# A minibinder for Mini-ribonuclease 3, mutation by mutation

The target, Mini-ribonuclease 3 from the Terrabacteria group: MNTKEINILALAFLGDSVYELYIRDYLLKKGINDVNKLQKETVKYVSAKNQAAIIEKLQKEGFFSSSEMNIIKRGRNNRSSNHPKNCDILTYKYATGLEALVGELYLKKNTNRLEQLFNKIWEEN

The starting 64-residue minibinder: QYNPGSPELFESHLHIGRIAIMEGDAEVMREVLAYMRLVRDHTKSPRTRREAAEMVRRLERALQ

Predicted complex (target, then binder):
Amino acid sequence: MNTKEINILALAFLGDSVYELYIRDYLLKKGINDVNKLQKETVKYVSAKNQAAIIEKLQKEGFFSSSEMNIIKRGRNNRSSNHPKNCDILTYKYATGLEALVGELYLKKNTNRLEQLFNKIWEEN
Amino acid sequence: QYNPGSPELFESHLHIGRIAIMEGDAEVMREVLAYMRLVRDHTKSPRTRREAAEMVRRLERALQ
């Protein structure tokens, strides 16, 4: 799949769903069996504040490659004036960056790297 | 529901400010600086005021 031709916001659109899928899978495997609890716990992980904290920590550790940082920055810098009313524009931009990377890894079938990323997310939370 | 004074929004901007300093991203640094000045000057929480003031000083120095 040639992801370079895909709009970066479309990658983030996909990445949003993949991010939540990995979170829900993780929480279910931890033994949470109540749908209301699953929903509440999922919201904590997908919050824009938590995504910003993840980016800061992993970037400080040098986790992201330069090509991965390029994807993150492209997602952050695209169409900055168009964001949900319930989300601050800076917070939305940074969440979009992480989600674009997740979408890219998923479409490229880079499952090992995607799992490495989520293992880091579990460790930091 | 957007809440510009929420603790979540404040924490998000602290993280983003630190990222912008690491990257030398002056445009984002200026955006976070404007936000932190408003928080410093209007918050009722002495702890939040001190944290906002510290971030203001860090951003001001990074932008010199």

The target site is mostly helical. It combines charged residues, including Lys49, Glu56, Arg76 and Asp88, with nonpolar surface from Ala48, Ala52, Ile55, Leu90 and Tyr94. The binder meets it mainly through its first helix.

The structures and binding effects described here may be plausible, but all are predicted and none is measured. Each round mutates the parent, meaning the best binder design so far, and is compared with it.

## The edges of the site and target Glu56

What happens when Q1L, Y2Q and H15Q are made together?

The calculation strongly disfavors them. In the parent, binder Tyr2 lies along the target loop from Asn86 to Asp88, which Gln1 only grazes. Binder His15 rests against target Ala52 and Ala53 and hydrogen-bonds to Glu56. The variant cannot be placed reliably on the target, and the loss cannot be assigned to any one mutation.

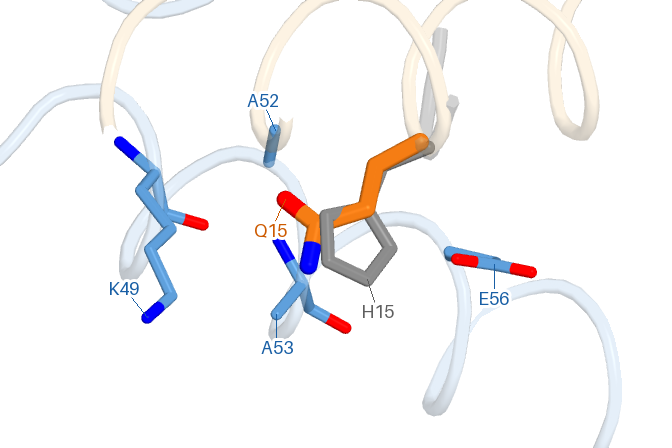
H15Q is shown with the old side chain in gray, the new one in orange, and target Lys49, Ala52, Ala53 and Glu56 in blue. Here and below, any dashes link polar atoms that lie close in one sampled model; the discussion ignores those that don't recur across predictions.

How does H13Y, in the first helix, compare with the parent?

It comes out about level in silico and is not kept. Binder His13 hardly reaches the target, whereas tyrosine hydrogen-bonds to target Asp88 and leans on Leu90. Meanwhile, binder Ser12 loses its contact with target Lys49 and its hydrogen bond to Thr91, so gain and loss may cancel.

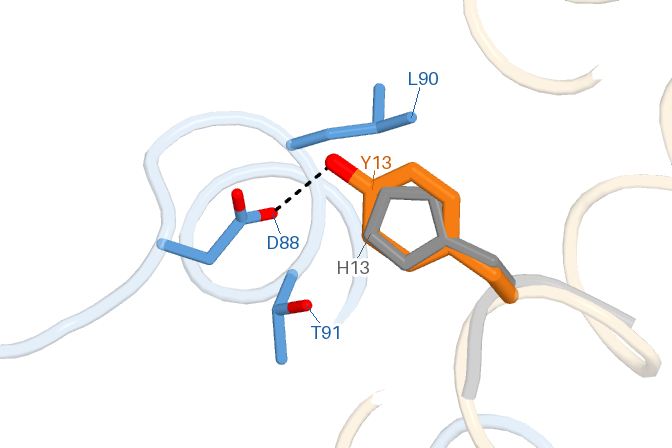
H13Y is shown beside target Asp88, Leu90 and Thr91.

What does shortening an acidic side chain with E23D do?

The variant underperforms in silico. Like the binder's original glutamate, Asp23 hydrogen-bonds to target Gln59 and forms a salt bridge with Arg76, and it adds a bridge to Lys73. However, it no longer nestles against Gln59, which may cost more than the new charge pair returns.

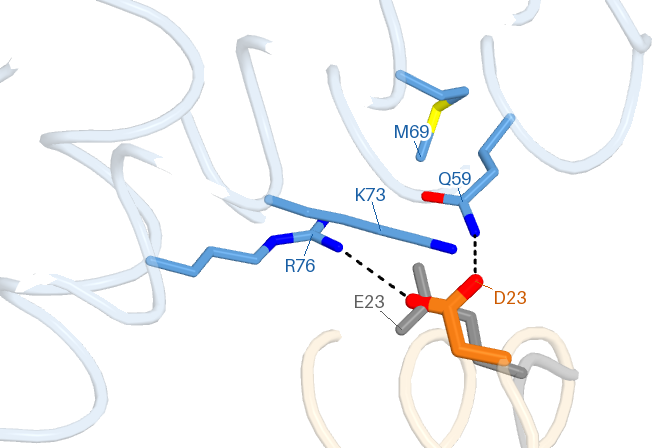
E23D is shown with target Gln59, Met69, Lys73 and Arg76.

What follows from the charge reversal R18E?

It is disfavored by the calculation. Binder Arg18, in the first helix, forms a salt bridge with target Glu56. Glutamate still touches Glu56 but brings a like charge close to it, so attraction probably gives way to repulsion.

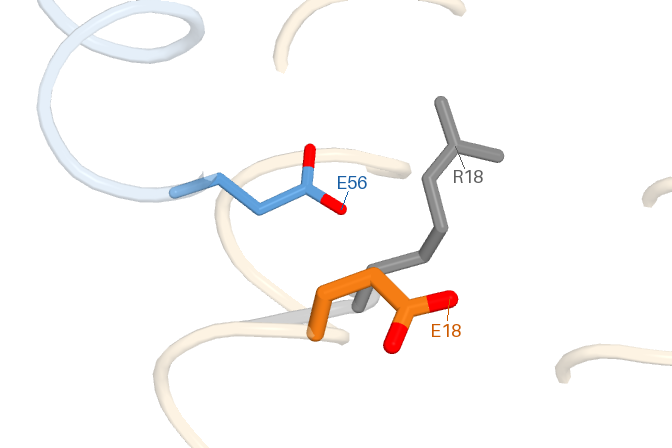
R18E is shown opposite target Glu56.

## The first helix and its flanking loops

How do S12T, I19V and D25Y fare as a set?

They underperform by a wide margin in silico, with no dependable bound arrangement. In the parent, binder Ser12 hydrogen-bonds to target Thr91, and binder Ile19 fits against target Ile55, Glu56 and Tyr94. Asp25, in a binder loop, makes no lasting contact. Valine may underfill the space at 19, but this round does not isolate it.

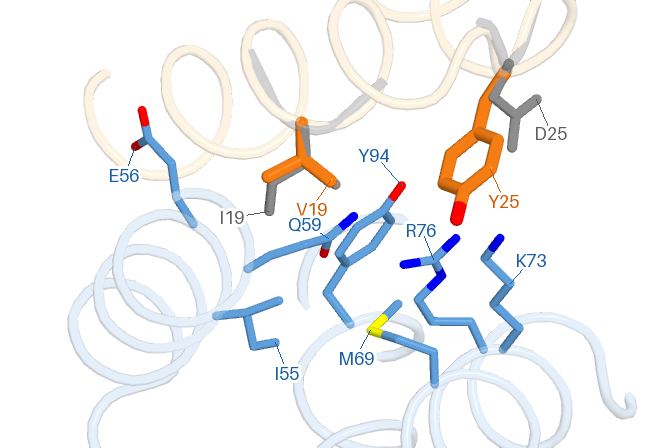
I19V and D25Y are laid onto the parent's pose near target Ile55, Glu56, Lys73, Arg76 and Tyr94.

What comes of combining S6D, S12A and E23D?

The combination is favored by the calculation and becomes the parent. Binder Ala12 gives up serine's contacts with target Lys49 and Thr91 and settles against Ala48, while binder Ile16 gains contact with Thr91. Binder Asp23 retains the links to target Gln59 and Arg76, and loop position 6 has no stable contact before or after.

Alanine suits both a helix and a small nonpolar neighbor, so S12A is a plausible contributor. Since E23D underperforms alone, the gain probably involves S6D or S12A, but their effects cannot be separated.

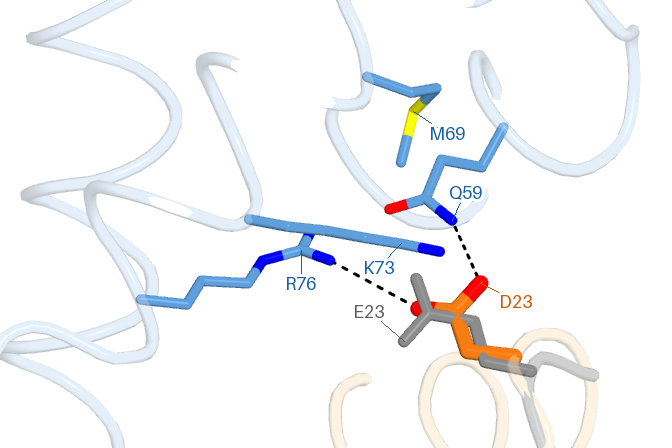
E23D is shown among target Gln59, Met69, Lys73 and Arg76.

What is the effect of I16M, which trades one nonpolar side chain for another?

It is strongly disfavored by the calculation. Binder Met16 meets target Leu90, Thr91 and Tyr94 just as isoleucine does, so the contacts do not explain the result. The stiffer, branched isoleucine may simply match this surface better.

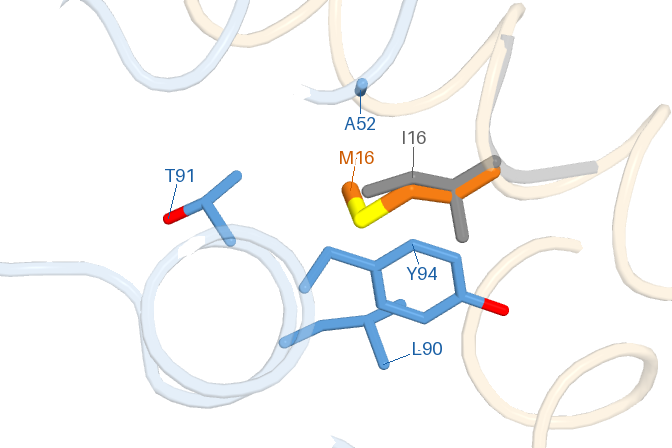
I16M is shown with target Ala52, Leu90, Thr91 and Tyr94.

How does the design respond to an aromatic ring from A12F?

It underperforms severely in silico. Binder Phe12 reaches beyond target Ala48 to Lys49, Ala52, Leu90 and Thr91. At the same time, binder Ile16 loses target Leu90 and Thr91, and binder Leu9 loses target Asp88. The ring appears to win its contacts by displacing its neighbors.

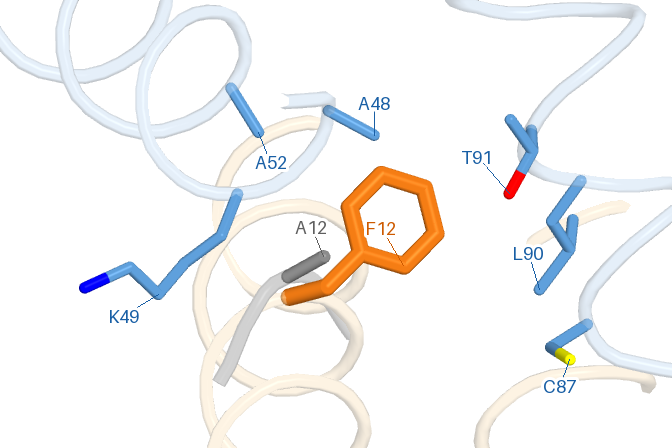
A12F is shown with target Ala48, Lys49, Ala52, Leu90 and Thr91.

## The charge pairs and the surface around target Ile55

Where does R18H leave the design?

Far behind the parent, as the calculation heavily disfavors it. Binder His18 hydrogen-bonds to target Glu56, but the salt bridge is gone, and binder Ala12 loses target Ala48. Histidine is shorter than arginine and mostly neutral. Together with R18E, this suggests that the position needs a positive charge within reach of Glu56.

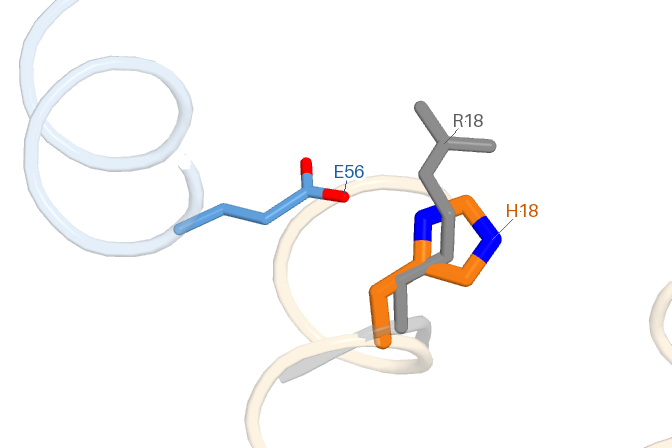
R18H is shown next to target Glu56.

What happens with E11R, earlier in the same helix?

In silico, it greatly underperforms the parent. Binder Glu11 forms a salt bridge with target Lys49. Arginine stays in contact with that lysine but shares its positive charge, so the lost pairing is the likely cause.

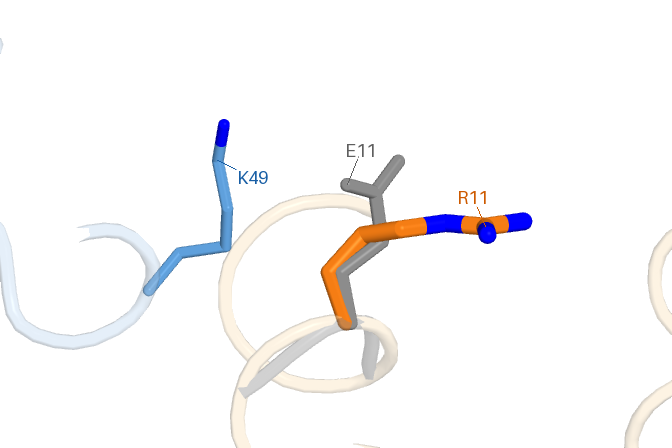
E11R is shown beside target Lys49.

How does I19E affect the design?

The calculation disfavors it sharply and finds no convincing placement for the binder. The parent's Ile19 covers target Ile55 and Tyr94, right beside Glu56. A carboxylate there would presumably be costly to bury and would be repelled by the target's acid.

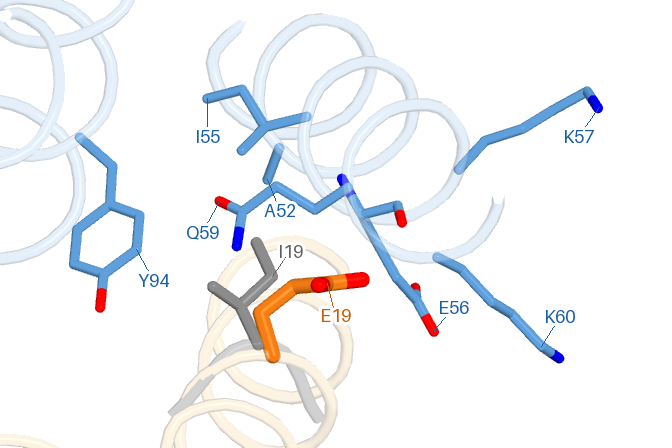
I19E is laid onto the parent's pose near target Ile55, Glu56, Gln59 and Tyr94.

What do E8L, I19A and D23E do together?

They are strongly disfavored by the calculation. Binder Ala19 gains a backbone hydrogen bond to target Gln59 but loses Ile55 and Tyr94. Binder Glu23 pairs with target Lys73 instead of Arg76, and Leu8, like the glutamate it replaces, only skims the target. The lost nonpolar contact at 19 is a reasonable suspect, though it is not tested alone.

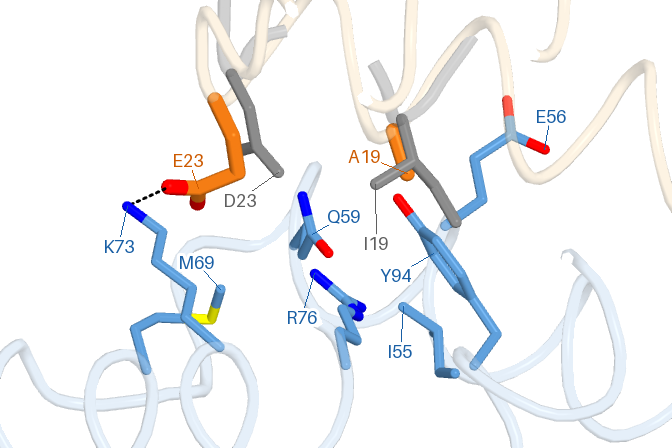
I19A and D23E are shown with target Ile55, Gln59, Lys73, Arg76 and Tyr94.

How about R18W and D23L, with E31Q in the second helix?

This variant underperforms badly in silico, and its position on the target is uncertain. The mutations remove the binder charges that pair with target Glu56 and Arg76, and alter a side chain resting on target Leu90. Losing the salt bridges could explain the result, but each mutation's share is unknown.

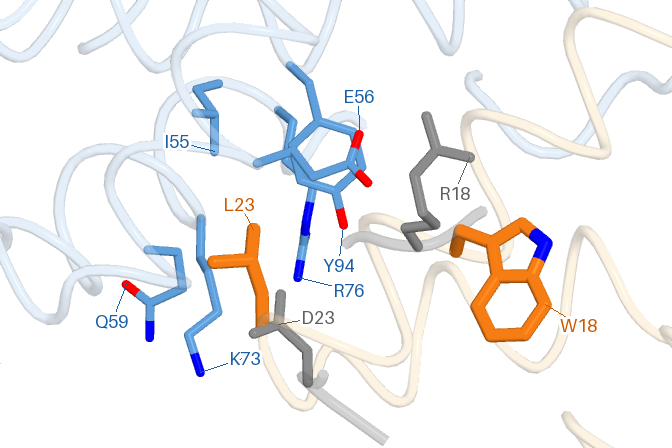
D23L and R18W are shown with target Glu56, Gln59, Lys73 and Arg76.

What is the result of Y2W, H15E and R18H?

The set is heavily disfavored by the calculation, which yields no trustworthy complex. In the parent, binder Tyr2 touches target Cys87, while binder His15 and Arg18 both engage target Glu56. The variant would put an acid near Glu56 while removing its positive partner. R18H is already very costly alone, so the effect of the others is unclear.

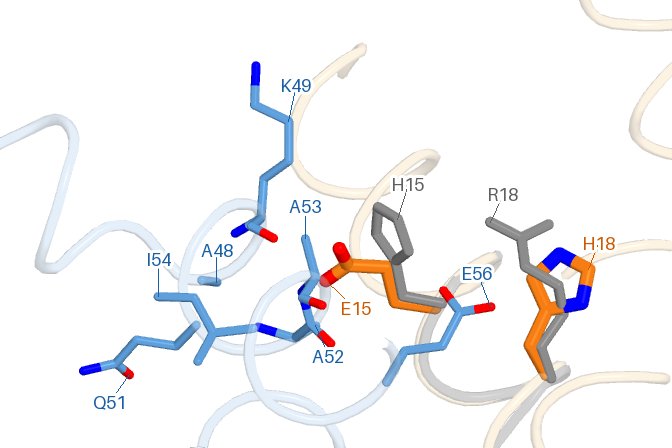
H15E and R18H are laid onto the parent's pose near target Lys49, Ala52, Ala53 and Glu56.

## The target helices bearing Ala48 and Leu90

How do E8Y, A12I and E31M compare with the parent?

They underperform it in silico. Binder Tyr8 hydrogen-bonds to the backbone of target Ala48, and binder Met31 keeps the contact with target Leu90. Binder Ile12 extends to target Lys49 and Thr91, while binder Ile16 loses Thr91. This echoes A12F and hints at crowding, although the other mutations may contribute.

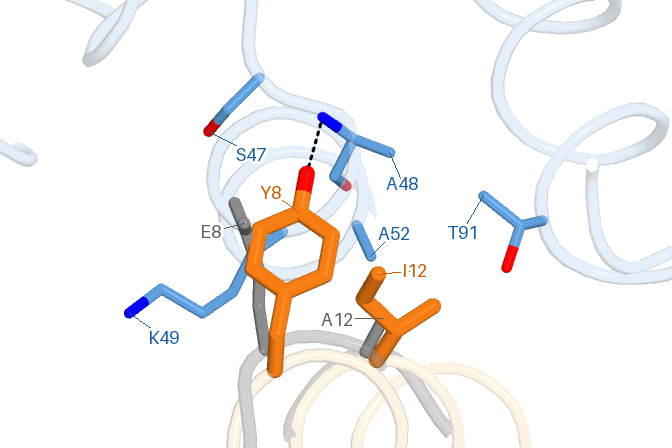
A12I and E8Y are shown with target Ser47, Ala48, Lys49 and Thr91.

What does H15N do on its own?

The calculation disfavors it by a large margin. Binder Asn15 still sits against target Ala52 and Ala53 but lacks the hydrogen bond to Glu56. Binder Arg18 also loses its salt bridge to Glu56, and binder Ala12 parts from target Ala48. Histidine's reach may help hold this whole stretch in position.

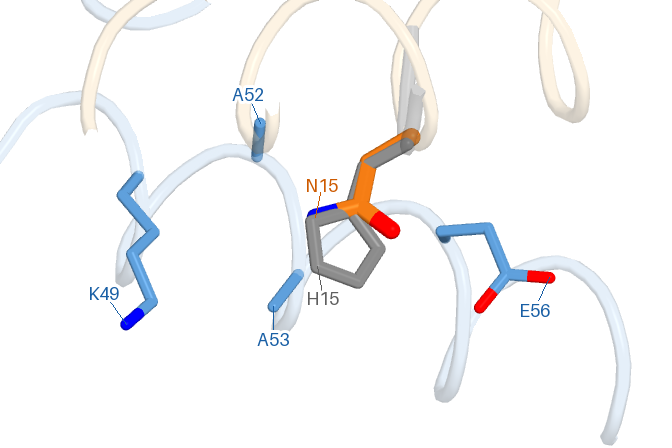
H15N is shown with target Lys49, Ala52, Ala53 and Glu56.

How does H13Y fare in the parent carrying S6D, S12A and E23D?

It outperforms that parent in silico and is carried forward. Where histidine makes only glancing contact, binder Tyr13 hydrogen-bonds to target Asp88 and lies against Asp88, Leu90 and Thr91. This time nothing is lost elsewhere. With alanine at binder position 12, there is no serine hydrogen bond to sacrifice, which may explain why a previously neutral mutation now helps.

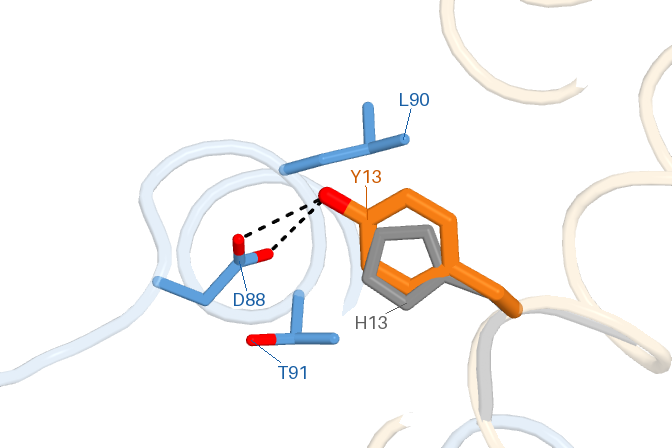
H13Y is shown with target Asp88, Leu90 and Thr91.

What happens when E11K, I19Y and E31D are combined?

They are strongly disfavored by the calculation, and no clear binding mode emerges. Binder Lys11 would face the like charge of target Lys49. Tyrosine at 19 may be too bulky beside target Ile55, and the shorter binder Asp31 may fall short of target Leu90. Any of these could contribute.

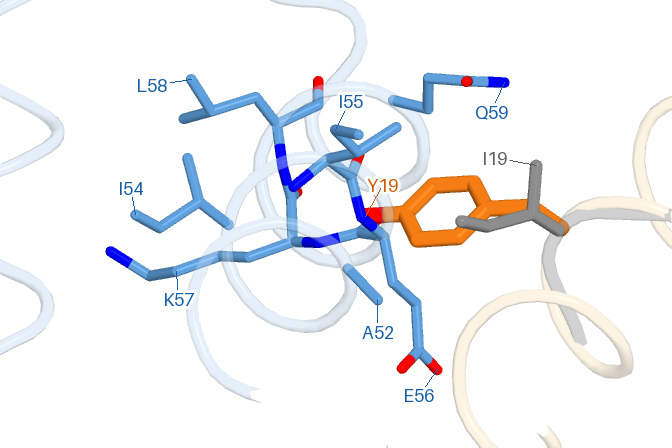
I19Y is laid onto the parent's pose near target Ala52, Ile55, Glu56 and Gln59.

## The whole interface

The best design carries S6D, S12A, H13Y and E23D, and it far outperforms the starting design in silico, with a confidently predicted interface.

Its sequence: QYNPGDPELFEAYLHIGRIAIMDGDAEVMREVLAYMRLVRDHTKSPRTRREAAEMVRRLERALQ

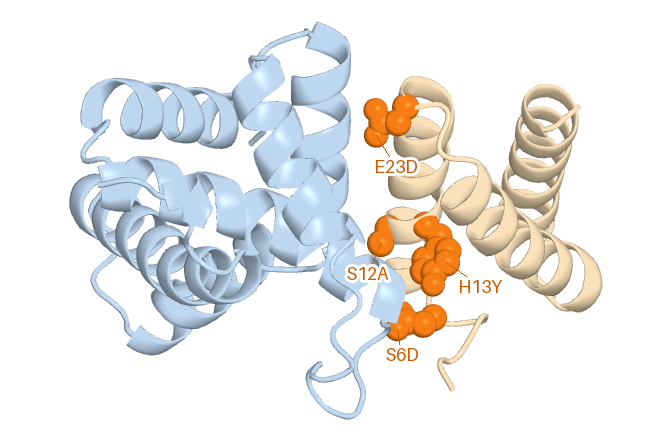
The final complex is shown with the target in pale blue, the binder in pale orange and the side chains that differ from the start as orange spheres.

The predictions favor a binder helix with isoleucines at 16 and 19, covering target Ile55, Leu90, Thr91 and Tyr94. Nearby, they favor a small residue at binder position 12 together with Tyr13, which hydrogen-bonds to target Asp88. Binder Leu9, Met22, Val28 and Glu31 complete the contact surface, though none is tested alone.

Around this core, the predictions favor matched polar partners: binder Glu11 for target Lys49, and binder His15 and Arg18 for target Glu56. An acid at binder position 23 engages target Gln59 and Arg76, with no evidence that aspartate is itself the better choice.

They disfavor reversing the charge at 11 or 18, shortening the side chains that reach target Glu56, placing an acid at 19, and even substituting methionine at 16. They also disfavor bulk at 12, where added contacts appear to come at the expense of those made by binder Ile16.